# A minibinder on the helical face of a MarR-type protein

The starting design was an 87-residue minibinder that lay with its third and fourth helices against a mostly helical surface of its target, an HTH marR-type domain-containing protein from Streptomycetaceae.

Target sequence: MKDPGERVGYLIWQLSQAYVQRLDQALRPLKLTQAQFSALVRLSRDGALSSAELARRCGITAQSMGTALRGLVERGLVERRAHPTHGKIVEMSVTAAGVELALRAEAAVEPCEQEALEPFQPHEQEQVRAYLRRMLGALNPQALGPADEQTHDGHE

Starting binder: MKSIEELLDFIESIEASSLEEFKEVIREVAEELEKEITENIKDEKIREAMLKLLRNWVEIAEESDDLEFGRRIAKRFARYIRALSRQ

Modelled complex:
Amino acid sequence: MKDPGERVGYLIWQLSQAYVQRLDQALRPLKLTQAQFSALVRLSRDGALSSAELARRCGITAQSMGTALRGLVERGLVERRAHPTHGKIVEMSVTAAGVELALRAEAAVEPCEQEALEPFQPHEQEQVRAYLRRMLGALNPQALGPADEQTHDGHE
Amino acid sequence: MKSIEELLDFIESIEASSLEEFKEVIREVAEELEKEITENIKDEKIREAMLKLLRNWVEIAEESDDLEFGRRIAKRFARYIRALSRQ
Repeated sequence: MKDPGERVGYLIWQLSQAYVQRLDQALRPLKLTQAQFSALVRLSRDGALSSAELARRCGITAQSMGTALRGLVERGLVERRAHPTHGKIVEMSVTAAGVELALRAEAAVEPCEQEALEPFQPHEQEQVRAYLRRMLGALNPQALGPADEQTHDGHE
Repeated sequence: MKSIEELLDFIESIEASSLEEFKEVIREVAEELEKEITENIKDEKIREAMLKLLRNWVEIAEESDDLEFGRRIAKRFARYIRALSRQ
């Protein structure tokens, strides 16, 4: 039997649990869950998206995204809009208050990112990002978004 | 006189040797960016959103105690202004 520490899946799961706990602590003063933070950032960056598309890009279920979005709409951070060319489709759009909070939230979580990267030299940090992007591209390419710049930053 | 896009390009690449210098540069470019947004963004809702985001960014920068953190947040700020302009 392999040692659990030798499995990439176990390492990913442990990293995810540890990182999410830090994100939750950083986001608590802003009253944002990790799902809500992810939605705000995606909408701020990518523009209006349907709830289903947003769920796919964030890597969570449609039900979890619906719950996250309801809270954001109630706070005036996101609004529902009819799609400009397909009137039956409802799109989620970030409001001005949502963009302001997204920037504030990014500032609050930045130390979490730097703590995770601290053991590495700058060029190693780029390699870590490249490897993680490659794994994510295999497991959920929707999380990398449609832009070609997002899909490839690393060299082998 | 610089356009909004030129000011955002500058914000993403601020060269400063100290945190104090960085904050001084931010204060100066923020004043110029405020004028350009006020004068050139016609949609009132978009203009208001950009001006609020600009104030928020300046507050974050003033609270910063790390130059590299400030640089990373400036890049995110510029991205968000560009996203607002595409609406």

Binder Leu53, Ile60, Phe77 and Tyr80 gathered around the target's Leu103. On helix 3, Asn56, Glu59 and Glu63 made polar contacts with target Arg104. On helix 4, Arg72 and Arg76 paired with the target's Glu110, and Phe69 rested nearby.

All structures, and all verdicts on whether binding strengthened, weakened or held, came from computation rather than experiment. Each round tested a swap in the binder against the incumbent, the best design up to that point.

## The Leu103 patch and its surroundings

In round 1, Y80M ranked worse than the starting design. Binder Tyr80 had touched target Ser44, Ala102, Leu103 and Glu106, and was hydrogen-bonded to Glu106. Methionine kept the other contacts but lost Ser44 and the hydrogen bond. A broad ring with a polar tip probably suited this partly polar surface better than a flexible, nonpolar chain.

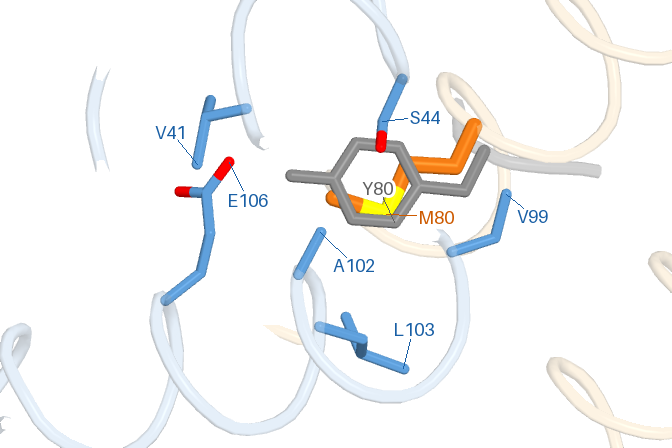
Y80M near target Ser44, Ala102, Leu103 and Glu106, with the old side chain in gray, the new one in orange and target residues in blue. In every panel, a dashed line is a polar contact in that particular model; some don't hold up in repeat predictions, and the text doesn't count them.

Round 2, D66N, left predicted affinity about where it was, and the incumbent stayed. Neither aspartate nor asparagine at this binder loop position made lasting contact with the target, so removing the charge apparently had little to act on.

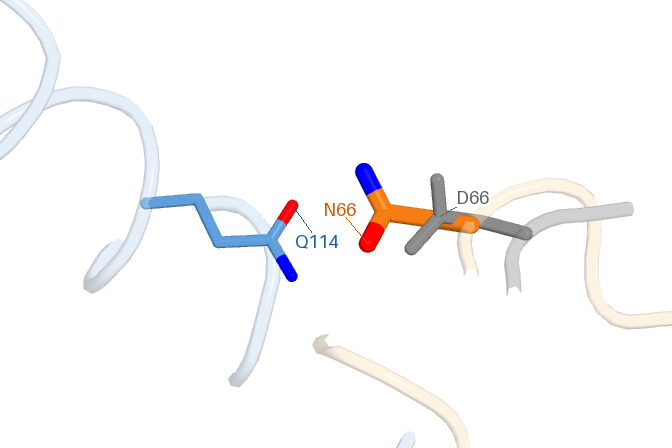
D66N, shown with target Gln114.

E63D, in round 3, was predicted to be tolerated but was not adopted. The shorter aspartate gave up Glu63's salt bridge to target Arg104, and binder Ile60 also lost touch with that arginine. The bridge seemed dispensable, perhaps because exposed charges are already well satisfied by water.

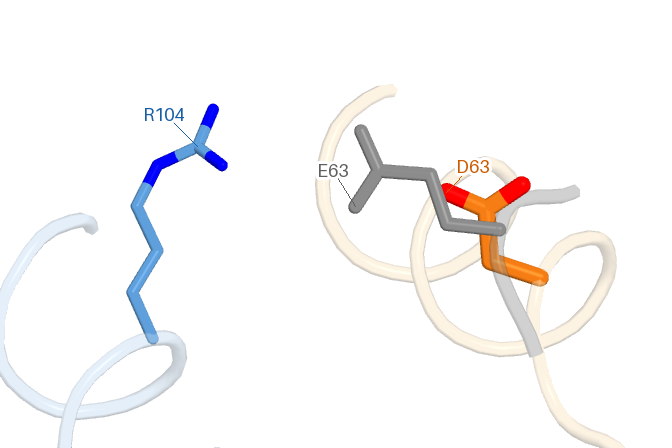
E63D and the target's Arg104.

The calculation disfavored F77M in round 4. Methionine still touched target Leu103, as the phenylalanine had, and binder Ile73 now reached it too. However, binder Glu59 lost its salt bridge to target Arg104, and Ile60 lost its contact there. The rigid ring may have helped position the surrounding interface.

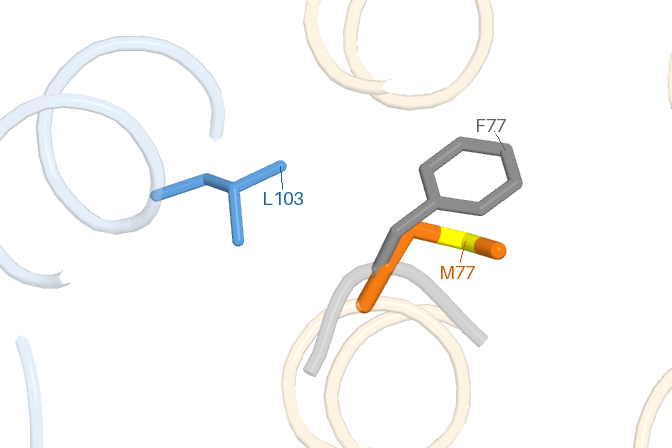
F77M beside target Leu103.

With F77W in round 5, predicted affinity fell sharply. Tryptophan did not keep phenylalanine's contact with target Leu103 or establish another, and the binder sat in a different pose. The larger ring probably could not fit the original arrangement.

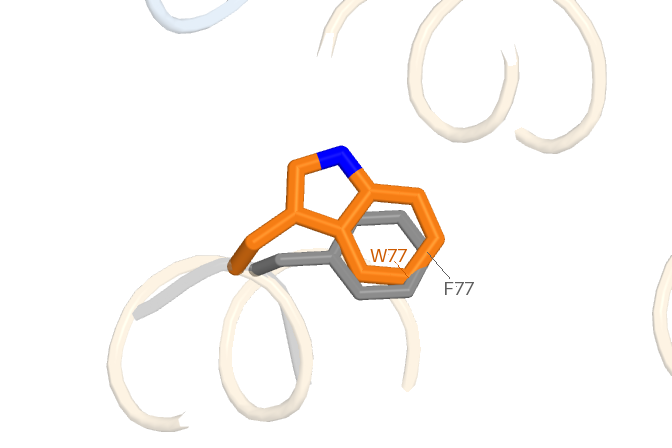
F77W, with the old binder superimposed on the new pose and no target residue near enough to draw.

## The edge at target Glu110 and Gln114

F69S came out ahead in the prediction in round 6 and became the incumbent. Phe69 had lain against target Ala107 and Glu110. Serine left Ala107, stayed against Glu110, and hydrogen-bonded to both Glu110 and Gln114, which suggested that a small hydroxyl suited this polar edge better than a hydrophobic ring.

Other contacts shifted as well. Binder Asp66 met target Gln114 and Ile73 met Leu103, while Arg72 left Gln114 and approached the similarly charged Arg129. Binder Ala49 lost target Ala96, and Arg76 lost its salt bridge to Glu110.

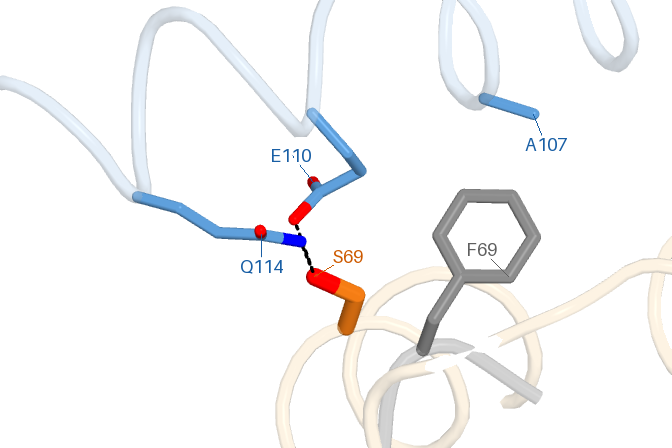
F69S among target Ala107, Glu110 and Gln114.

Round 7 tried D66N again, now with Ser69 in place, and it ranked better, so both swaps were carried forward. Asp66 had rested against target Gln114, whereas asparagine only grazed it, so the contacts did not explain the gain. With the loop now touching the target, shedding a negative charge near its acidic surface may have mattered in a way it had not in round 2.

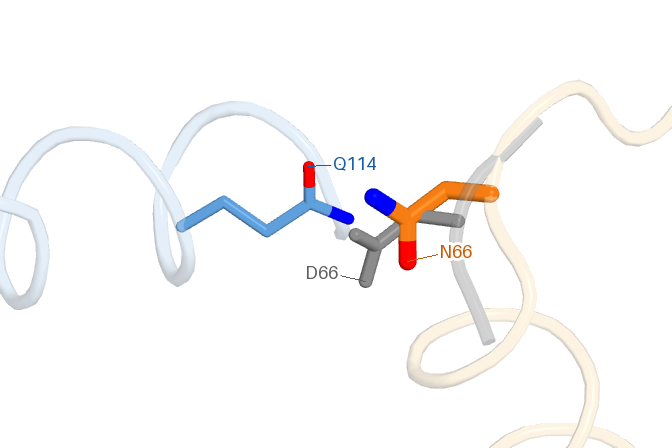
D66N next to target Gln114.

## Along the face from target Ser44 to Gln114

Y80E was predicted to be severely damaging in round 8. In the incumbent, Tyr80 spanned target Ser44, Arg45, Val99, Ala102 and Leu103 and hydrogen-bonded to Glu106. With glutamate, the binder could not be placed reliably at all. A likely cause was the loss of the ring, compounded by a negative charge beside nonpolar residues and the acidic Glu106.

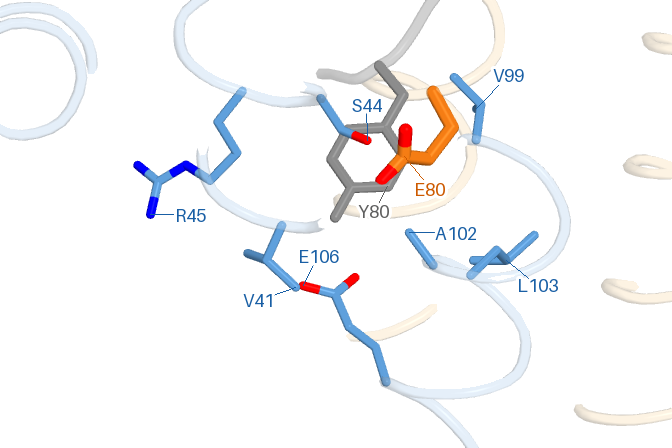
Y80E with target Ser44, Arg45, Val99, Ala102, Leu103 and Glu106.

In round 9, N56E ranked level with the incumbent and was not kept. Asn56 had hydrogen-bonded to target Arg104 and to the backbone of Glu100. Glutamate replaced those bonds with a salt bridge to Arg104, apparently an even exchange.

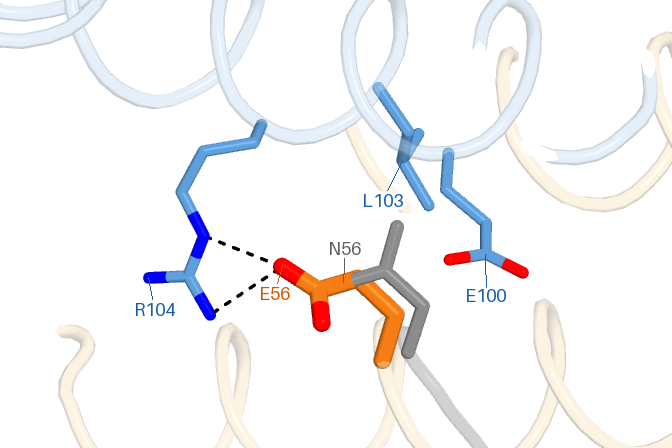
N56E facing target Glu100, Leu103 and Arg104.

S69N came out behind in the prediction in round 10. Asparagine still touched target Glu110 but lacked serine's hydrogen bonds to Glu110 and Gln114, and binder Ile73 lost contact with Glu110. Polarity alone seemed insufficient: the short serine presumably put its hydroxyl where the longer amide could not bond.

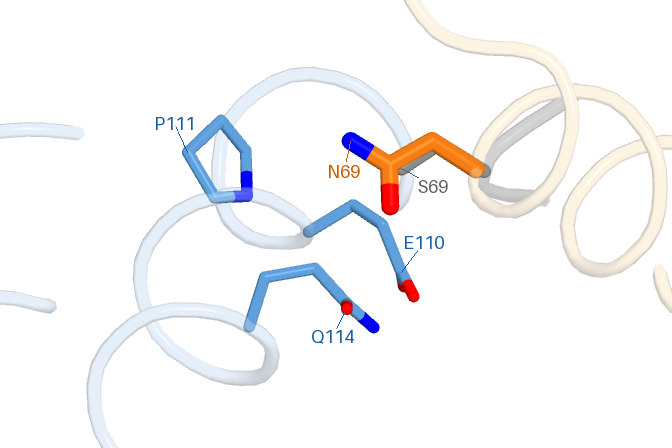
S69N near target Glu110, Pro111 and Gln114.

Round 11, I60V, ranked far worse. Isoleucine had reached target Leu103, Arg104 and Ala107, while valine, one carbon smaller, reached only Ala107. Binder Tyr80 also lost target Arg45. Since Ile60 had parted from Arg104 without evident cost in round 3, the gap left at Leu103 was the likelier culprit.

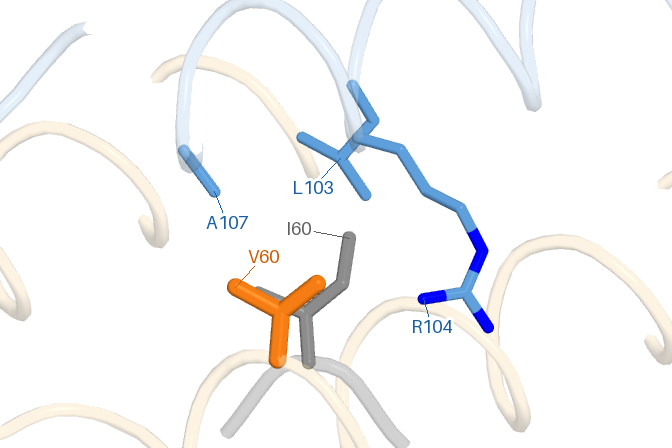
I60V with target Leu103, Arg104 and Ala107.

The calculation strongly disfavored F77K in round 12. Where phenylalanine had covered target Leu103, lysine yielded no trustworthy model of the complex. Burying a charge against leucine would be costly. Taken with the methionine and tryptophan results, this pointed to a need for both nonpolar character and phenylalanine's shape.

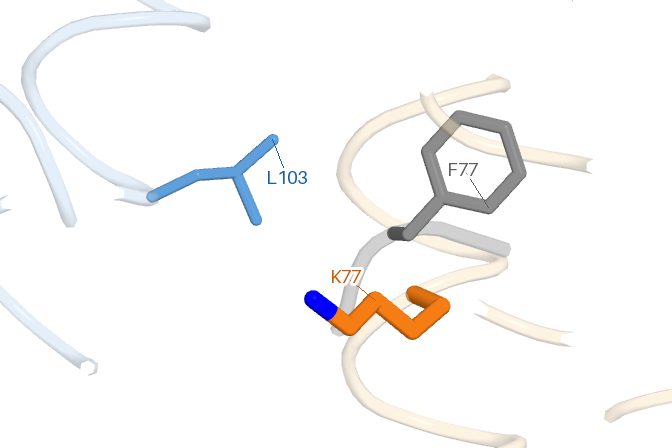
F77K and the target's Leu103.

Y80M returned in round 13 and again lowered predicted affinity. This time methionine kept target Ser44, along with Val99, Ala102 and Leu103, but lost tyrosine's contact with Arg45 and its hydrogen bond to Glu106. That bond was missing in both methionine variants, making it a plausible contributor, although its effect could not be separated from that of the ring.

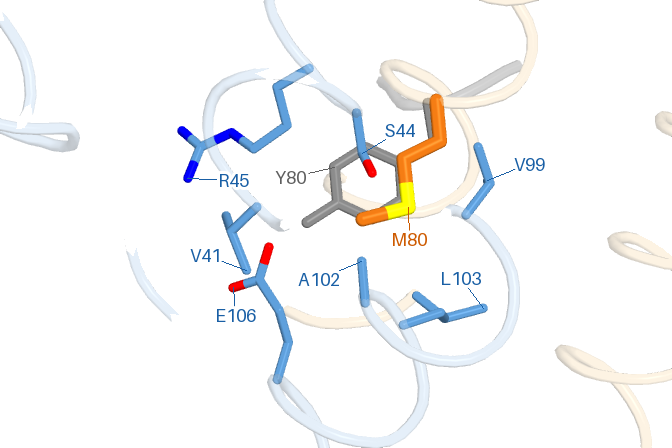
Y80M amid target Ser44, Arg45, Val99, Ala102, Leu103 and Glu106.

## Helix 3 opposite target Glu100 to Arg104

K52R, in round 14, made no appreciable difference to the ranking, and the incumbent kept its lysine. Both side chains lay against target Glu100 and formed a salt bridge with it, so either long, positive residue appeared to serve. A new contact between binder Leu84 and target Val99 brought no evident benefit.

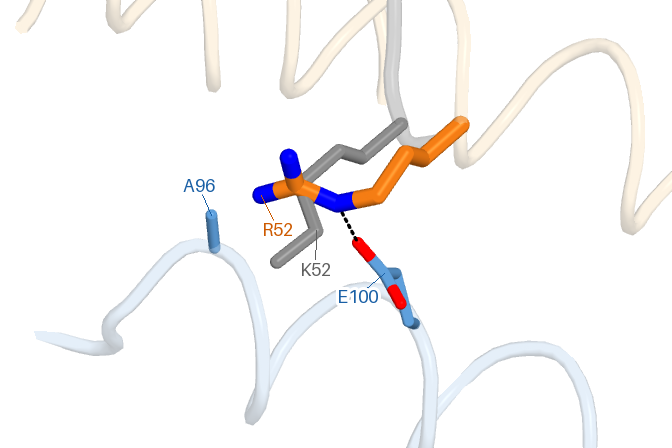
K52R near target Ala96 and Glu100.

Predicted affinity dropped steeply with W57V in round 15. Tryptophan and valine each only brushed target Leu103. Elsewhere, binder Ala49 regained target Ala96 and binder Arg79 lost target Arg45. These small shifts did not account for so large a fall. Trp57 may instead have supported the binder's own core, holding the contact helices in place.

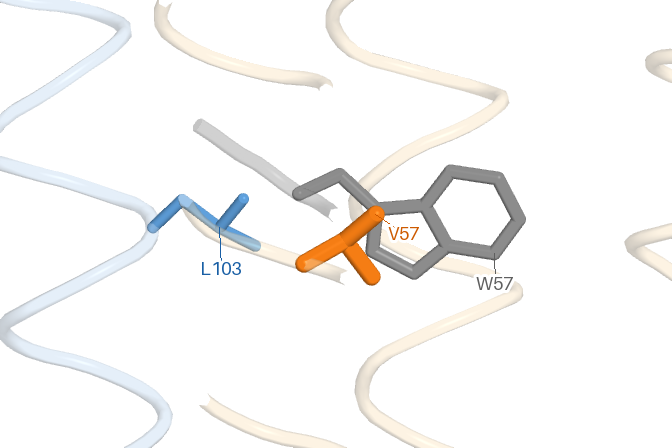
W57V, shown with target Leu103.

N56V was predicted to be advantageous in round 16 and became the incumbent. Valine gave up asparagine's hydrogen bonds to target Arg104 and the Glu100 backbone, and nestled against both residues instead. Glutamate and arginine have nonpolar stems beneath their charged tips. Covering those stems may have been worth more than either asparagine's hydrogen bonds or the salt bridge of round 9.

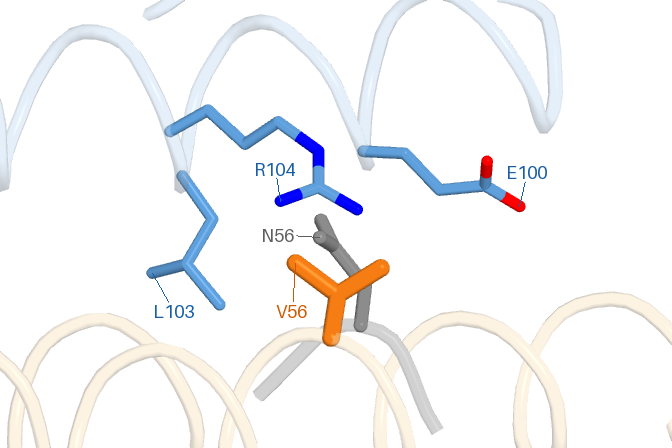
N56V beside target Glu100, Leu103 and Arg104.

## The interface as a whole

The best design overall carried N56V+D66N+F69S. It ranked far better than the start, and its interface was predicted with confidence.

Final binder: MKSIEELLDFIESIEASSLEEFKEVIREVAEELEKEITENIKDEKIREAMLKLLRVWVEIAEESDNLESGRRIAKRFARYIRALSRQ

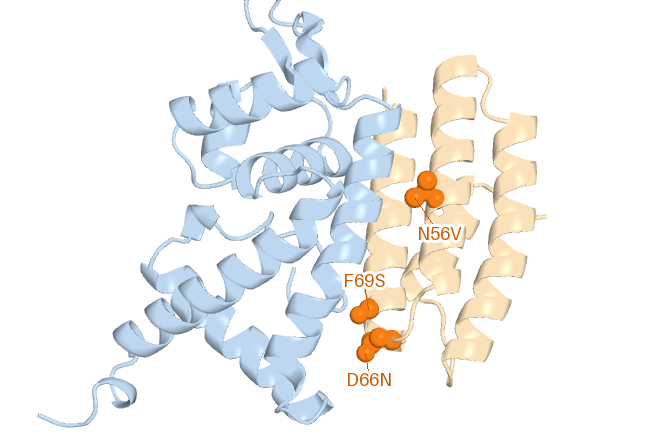
The whole final complex, with the target in pale blue, the binder in pale orange and the side chains that differ from the start as orange spheres.

The predictions favored a closely fitted nonpolar center around target Leu103. It called for the full reach of binder Ile60, the ring of Phe77, and Tyr80 with its hydroxyl bonded to target Glu106. Trp57 was also favored over valine, though it hardly met the target. Binder Leu53 and Ile73 contributed contacts, but neither was varied.

Around that center, the calculation preferred a compact nonpolar valine at binder position 56, against target Glu100 and Arg104. At the polar edge it favored serine at 69, bonded to target Glu110 and Gln114, and, once that serine was present, neutral asparagine at 66. Lysine and arginine served equally at 52, and the salt bridge from 63 was expendable. Binder Glu59, Arg72, Arg76 and Arg79 formed salt bridges in the final model, but their individual worth went untested.

The predictions argued against placing charge at binder position 77 or 80, trading either ring for methionine, enlarging Phe77, shrinking Ile60 or Trp57, and using a bulkier residue than serine at 69.